# Reading the interface between a minibinder and Prp

The starting design is a helical minibinder of 74 residues, set against the ribosomal processing cysteine protease Prp from a Tissierellia bacterium.

Target sequence: MIRVRMDMEDGYYRELKSTGHAMHSEEGTDIVCAGVSSLLYGVLNTLTEGLHLRVQKRIAHGRMIFRIIDEGWKSPSAQAVMKVALFGIRGLEREYPDHVSLEVRRLGKC

Starting design: DDDIEEQKAAMEDMYEKAKKTKDKRHKRIFIFIFKLLRVLLKIMLKETKDEEEKKEVKEVLDLAEEMIKELESE

Structure prediction before any mutation:
Amino acid sequence: MIRVRMDMEDGYYRELKSTGHAMHSEEGTDIVCAGVSSLLYGVLNTLTEGLHLRVQKRIAHGRMIFRIIDEGWKSPSAQAVMKVALFGIRGLEREYPDHVSLEVRRLGKC
Amino acid sequence: DDDIEEQKAAMEDMYEKAKKTKDKRHKRIFIFIFKLLRVLLKIMLKETKDEEEKKEVKEVLDLAEEMIKELESE
Repeated sequence: MIRVRMDMEDGYYRELKSTGHAMHSEEGTDIVCAGVSSLLYGVLNTLTEGLHLRVQKRIAHGRMIFRIIDEGWKSPSAQAVMKVALFGIRGLEREYPDHVSLEVRRLGKC
Repeated sequence: DDDIEEQKAAMEDMYEKAKKTKDKRHKRIFIFIFKLLRVLLKIMLKETKDEEEKKEVKEVLDLAEEMIKELESE
């Protein structure tokens, strides 16, 4: 089960955490893991290399966490990139409900 | 510190698996994922100023375009 959590602060996406993906080295990665990995690396790279935003990240065995720490985290461009992750993971969850779970958390007063 | 090569490797792995998928519904979701990746690559290409990085991003974008074309032709 791949679990993806996206956290909103002040009504804007700021952090993404993913666990339980990309770990089958002997049989190769299943296609759902490959899809999640492709999408999340694409989003992370676009935030850092495309938009030049400061992002705090930690990537380890079966886990990825990244948080936009740049002052521009609420910008339309940053939010559009984060929403690409949202739409892609939601699409995968709908097709593979037993393999992918998406949770969106709203932090703070709203 | 970012590694476009990891993104490319993951895309290639997904493409090889999607080519083997017989279920049209499953293939359509991965075409959708590739199209999202194409959007991200276009953003990176537009915003990247370094000539060497731009060339790397363009290579990956061209790859994504070809993968979409191949998957849709089935």

The binder's first helix runs along the target from N45 to D30. Its second helix lays I29, F30, I33, L36 and L40 on a largely nonpolar surface that includes target L39, V43, V84 and L92, and ends near target E49. All structures and outcomes here come from computation, not experiment. Each step makes replacements in the baseline, the best design so far.

## The edges of the interface

Is it correct to say that D2K+M44E outperforms the baseline? No, it is predicted to bind far worse. Binder K2 only grazes target E49. M44 lay against target N45, T46 and G50, whereas E44 hydrogen-bonds to N45 but loses T46 and brings a negative charge near E49. Repulsion may contribute, though neither replacement is tested alone.

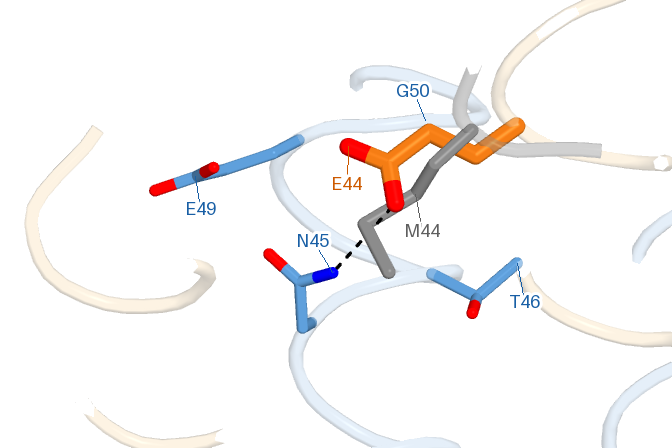
M44E beside target N45, T46, E49 and G50, with the old side chain gray, the new one orange and the target's residues blue. Throughout, dashed lines are the polar contacts of just the one model drawn; the discussion ignores those that don't recur across predictions.

Would you expect E6A+A18F to loosen the binder's hold? No, the predicted hold is about the same. Shortening binder E6 gives up target Y41, while the larger F18 settles against target I31. The effects may cancel, or both may be small.

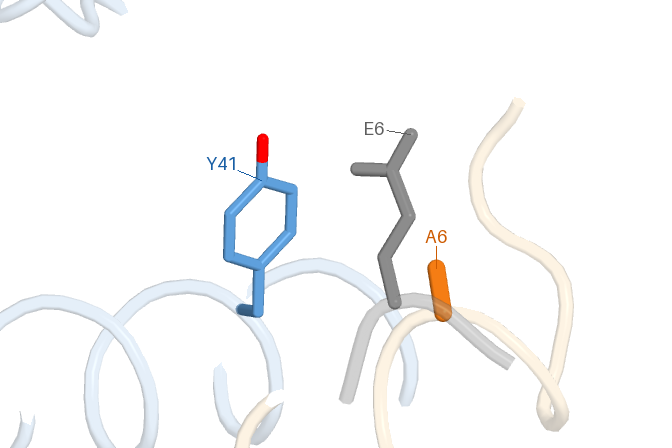
E6A beside target Y41.

Does K17Q+T48N improve complementarity at the interface? No, predicted binding worsens. Binder Q17 hydrogen-bonds to the backbone of target I31, and N48 to that of target E49. However, K17's contact with target D30 disappears, and a positive side chain may suit that acidic neighbor better.

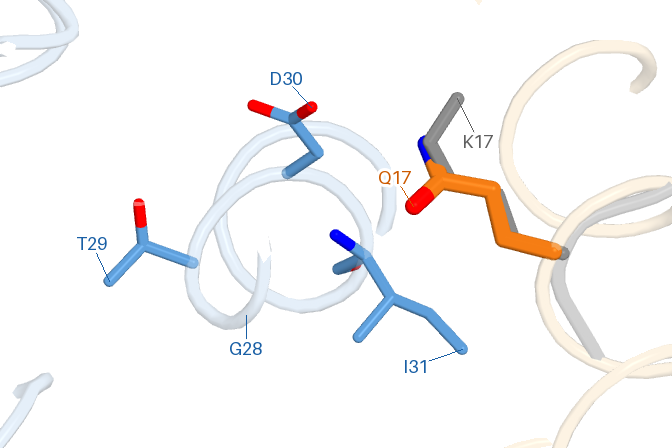
K17Q near target D30 and I31.

## The central patch and its flanks

Does D3F+L40E bind less well than the baseline? Yes, less well in the prediction. Binder F3 gains a broad contact that includes target Y41, L44 and I59. E40 hydrogen-bonds to the backbone of target V43 but loses leucine's contacts with T46 and V81. Placing a charge among nonpolar residues probably outweighs any gain.

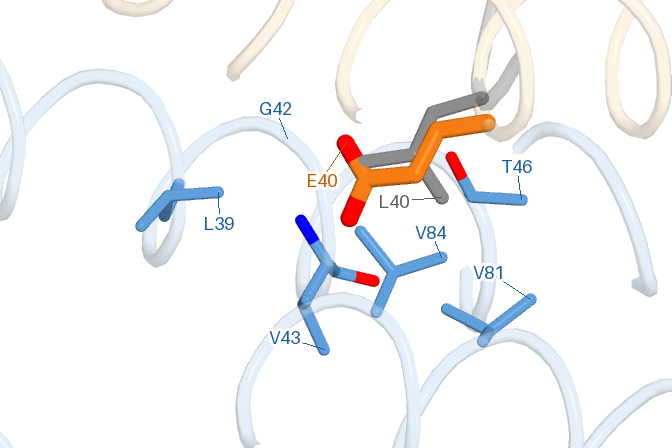
L40E among target G42, V43, T46, V81 and V84.

In what direction, if any, would I4L+I43M move binding? Upward, as modelled, so the pair becomes the baseline. Binder position 4 skims target N45 both before and after. Position 43 trades target T46 for V81, a nonpolar partner suited to methionine, though that does not establish which replacement helps.

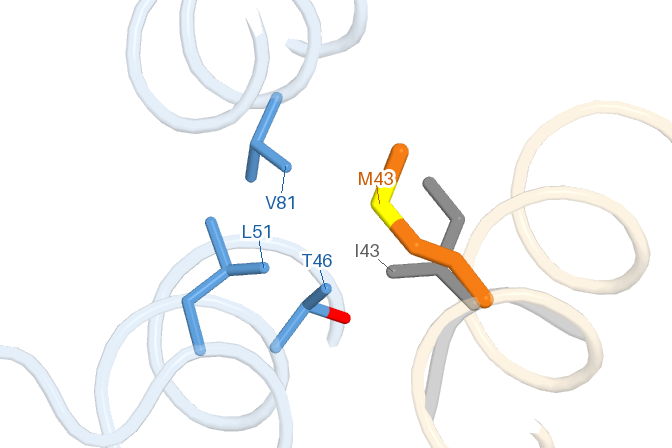
I43M near target T46, L51 and V81.

Is it correct that E6F+I33V outperforms this new baseline? No, it falls far short in the prediction. Binder F6 loses touch with target Y41. I33 rested on target G88 and L92, but the shorter valine hardly reaches the surface. Since E6A was tolerated in an earlier pair, a gap at position 33 is the likelier cause.

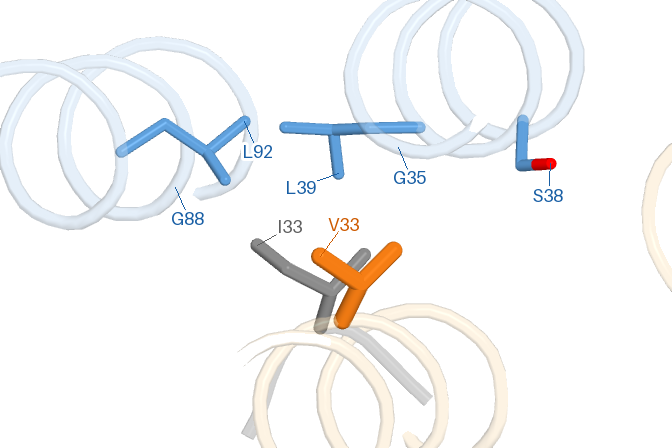
I33V facing target L39, G88 and L92.

Would you expect L4Q+L37P to loosen the hold? Yes, it is predicted to loosen greatly. Binder L4 was marginal, while L37 sat against target S38. The variant cannot be placed reliably, so its contacts are unknown, but a proline may well distort the second helix.

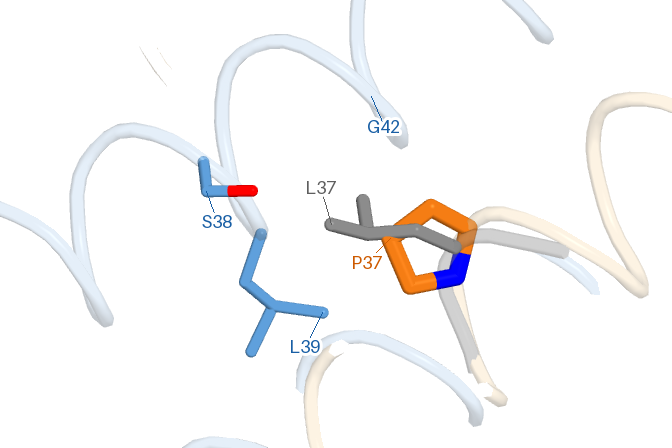
L37P near target S38, L39 and G42.

Does L4N+A10N improve complementarity? No, computed binding worsens. Binder N4 gains a hydrogen bond to target N45, but D3 loses its own there. N10 keeps alanine's contacts with target S38 and loses S37, and binder M11's bond to S38 also goes. The larger residue at 10 may unsettle a close fit.

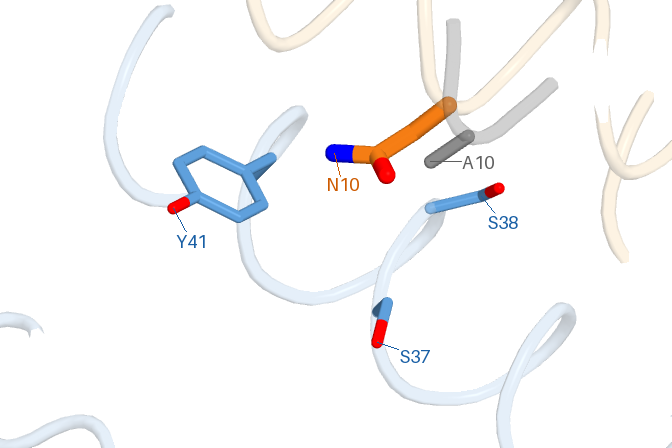
A10N beside target S37, S38 and Y41.

## The two ends of the second helix

Does H26R+M43I+K49R bind less well than the baseline? No, it is predicted to bind better, and all three replacements carry forward. Binder R26 lies on target Y96 as histidine did, I43 returns from target V81 to T46, and position 49 still has no lasting contact. Binder I33 and L37 pick up target L39, which may help. Methionine at 43 is evidently dispensable, but the source of the gain is unclear.

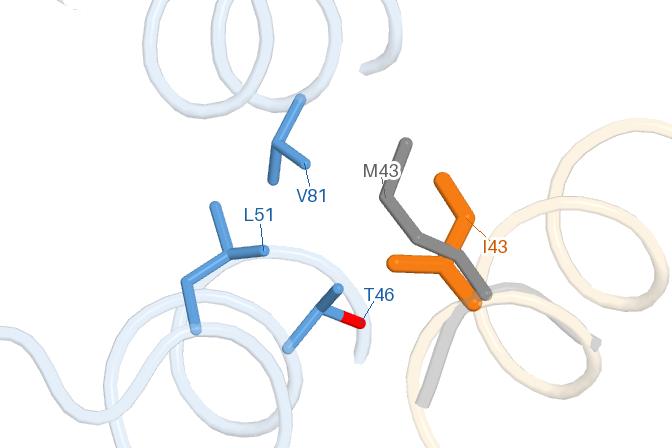
M43I near target T46, L51 and V81.

Which way, if any, would E47G+E53I move binding? Upward in the prediction, making this the baseline. Binder G47 gives up contact with target G50 but keeps the backbone hydrogen bond to H52. I53 rests against target E49, where E53 had presented a like charge, and binder T48 now hydrogen-bonds to E49. Removing acidic side chains from this corner plausibly relieves repulsion.

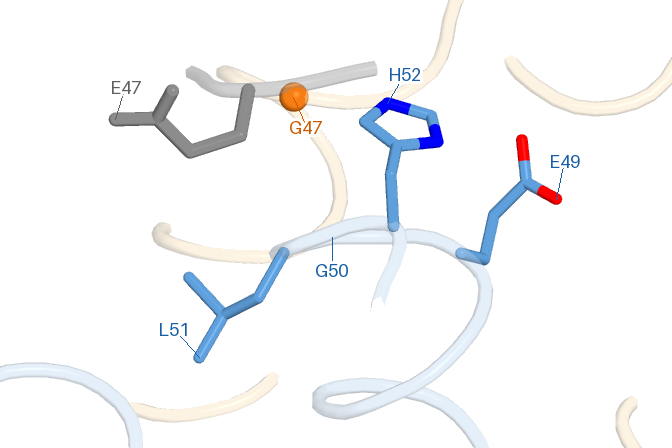
E47G beside target E49, G50, L51 and H52.

## The target helix from S38 to T46

Is it correct that L4A+M11R+L37V outperforms the baseline? No, it is predicted to do far worse. Binder A4 loses a faint contact with target N45, and R11 loses methionine's hydrogen bond to target S38. V37 only brushes S38, where leucine covered both S38 and L39. Weakening this spot from both helices probably explains the drop.

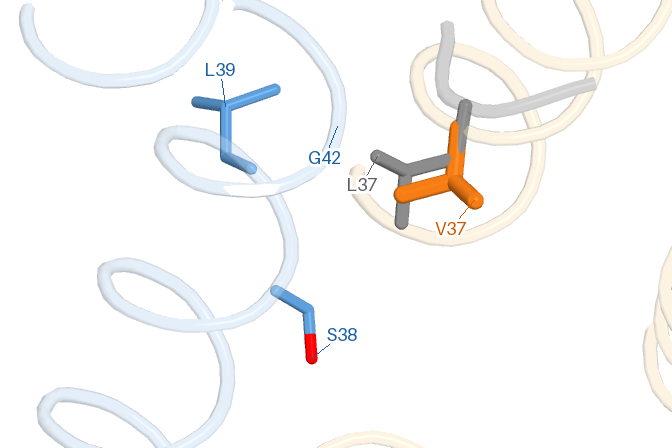
L37V facing target S38, L39 and G42.

Would you expect D3N+L4F to loosen the hold? No, the modelled hold is essentially unchanged. Binder N3 loses the salt bridge to target K57 but keeps its contacts with Y41 and N45, and F4 stays as marginal as L4. That salt bridge appears expendable.

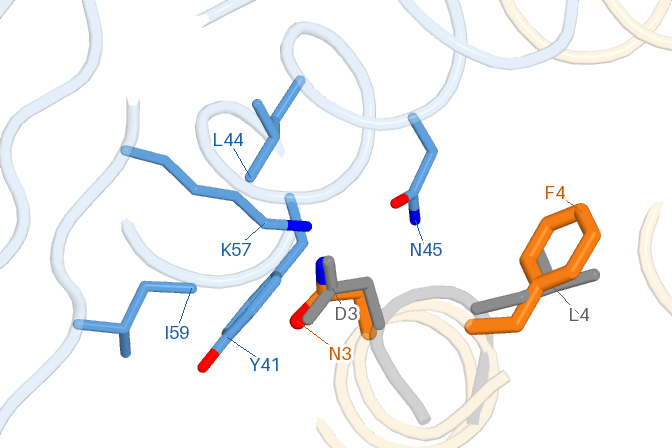
D3N+L4F near target Y41, N45 and K57.

Does R25K+L40Q improve complementarity? No, predicted binding declines. Binder K25 still touches target E95 but lacks arginine's salt bridge, and Q40 loses leucine's contacts with target V43 and V81. Either could matter, though the result echoes L40E and suggests that even an uncharged polar group fits poorly here.

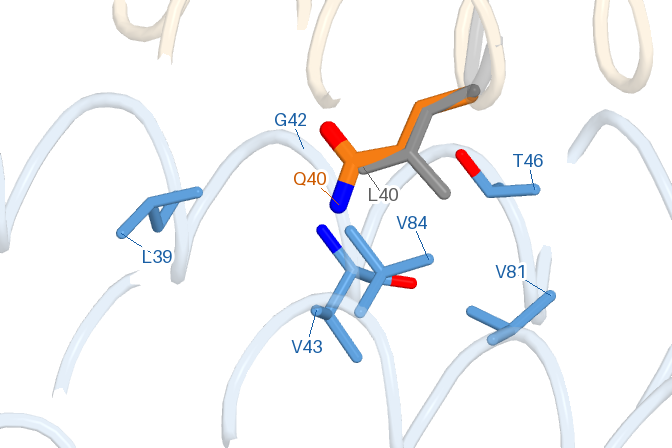
L40Q among target G42, V43, V81 and V84.

Does D3Y+M44E bind less well than the baseline? No, about as well by prediction. Binder Y3 exchanges the salt bridge for packing on target L44, K57 and I59, and E44 touches target N45 and E49 as methionine did. M44E fared much worse in the first step, perhaps because binder E47 and E53 then added negative charge nearby, or because of its partner D2K.

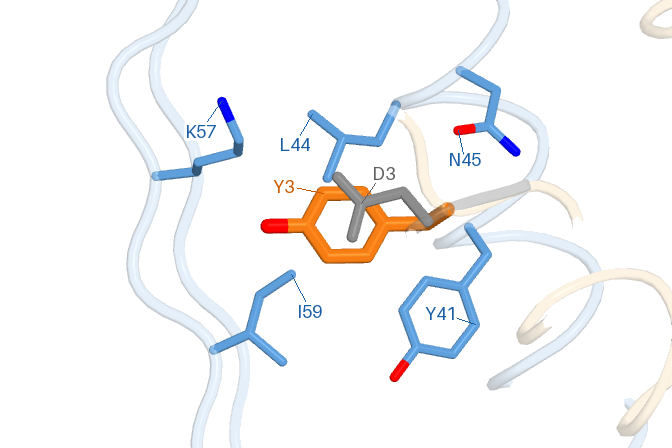
D3Y beside target Y41, L44, K57 and I59.

In what direction, if any, would L37F+L40A move binding? Sharply downward, as computed. Binder F37 retains target S38 and L39. A40 keeps a backbone hydrogen bond to target T46 but surrenders all of leucine's packing, probably leaving a hollow at the center of the interface.

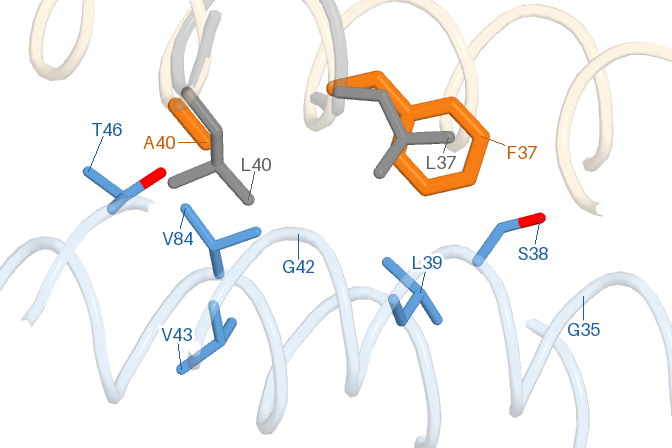
L37F+L40A facing target S38, L39, V43, T46 and V84.

Is it correct that M11Q+L40R outperforms the baseline? No, it is predicted to be far weaker. Binder M11 bonded to target S38 and L40 filled the central patch, but no dependable arrangement emerges for the variant. A long, charged arginine probably suits that patch badly.

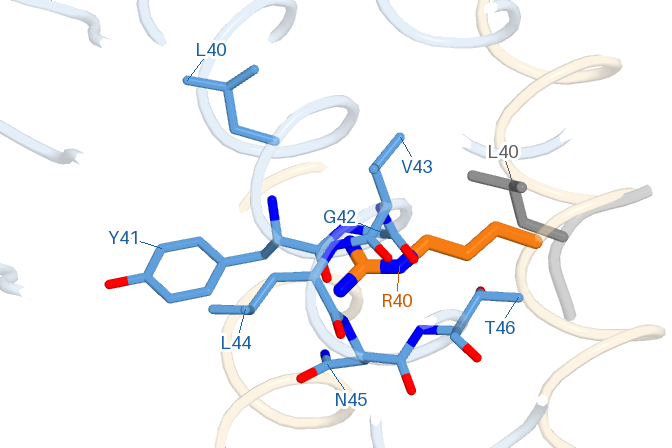
L40R, with the variant laid onto the earlier design's pose, beside the target stretch from L40 to T46.

## Around target N45 and E49

Would you expect D3E+M44I to loosen the hold? No, the predicted hold stays much the same. Binder E3 preserves aspartate's contacts and reaches target I59, while I44 keeps target N45 and E49 and adds T46. Both positions seem to accept conservative changes.

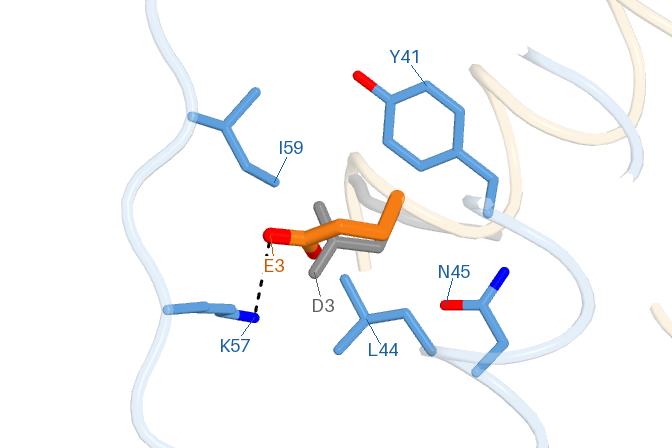
D3E beside target Y41, N45, K57 and I59.

Does D1N+M44E+T48V improve complementarity? No, predicted binding is about level. Binder N1 just reaches target E49, and E44 adds contacts with target T46 and G50. V48 still touches E49 but cannot make threonine's side-chain hydrogen bond, and binder I53 loses E49. Glutamate at 44 again appears tolerable on this baseline.

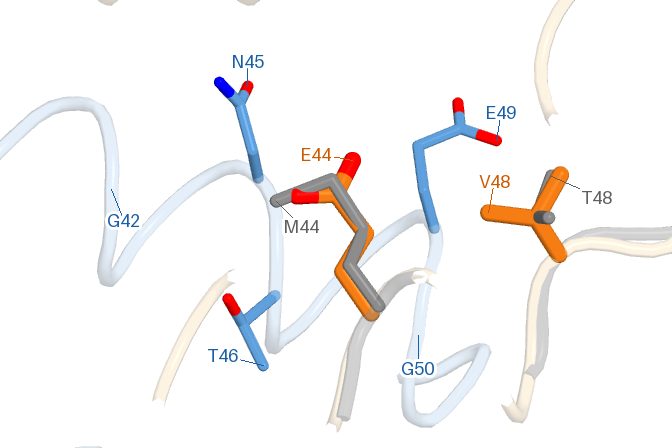
M44E+T48V near target N45, T46, E49 and G50.

## What the target wants

The best design overall carries I4L+H26R+E47G+K49R+E53I, with position 43 back at isoleucine. It is predicted to bind far better than the start, with a confidently modelled interface.

Final design: DDDLEEQKAAMEDMYEKAKKTKDKRRKRIFIFIFKLLRVLLKIMLKGTRDEEIKKEVKEVLDLAEEMIKELESE

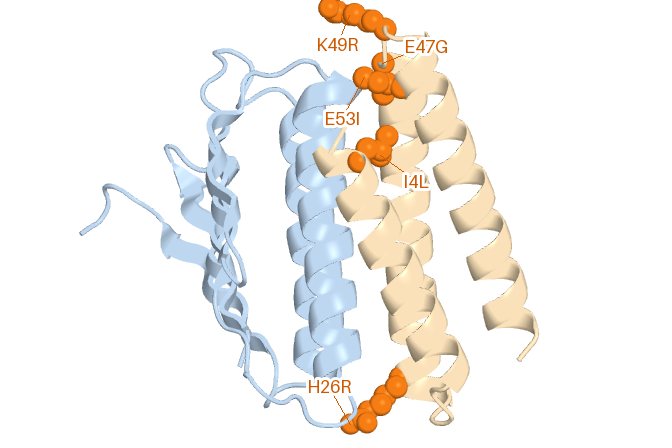
The whole final complex, with the target pale blue, the binder pale orange and side chains that differ from the start as orange spheres.

Because replacements came in groups, the lessons for single positions are inferences. The predictions favor a nonpolar face on the binder's second helix: leucine at 40 against target V43, V81 and V84, with isoleucine at 33 and leucine at 37 reaching target L39. Binder I29, F30, F32 and L36 extend that face but were never varied. On the first helix, the predictions favor a small A10 and the retention of M11 against target S38. Charged K17 and R25 seem worth keeping beside target D30 and E95, while fewer acidic side chains are preferred near target E49.

Binder positions 3 and 44 tolerate varied side chains on the final baseline. The predictions argue against polar, charged or tiny residues at 40, shorter side chains at 33 and 37, proline within the second helix, and giving up central packing for an extra hydrogen bond.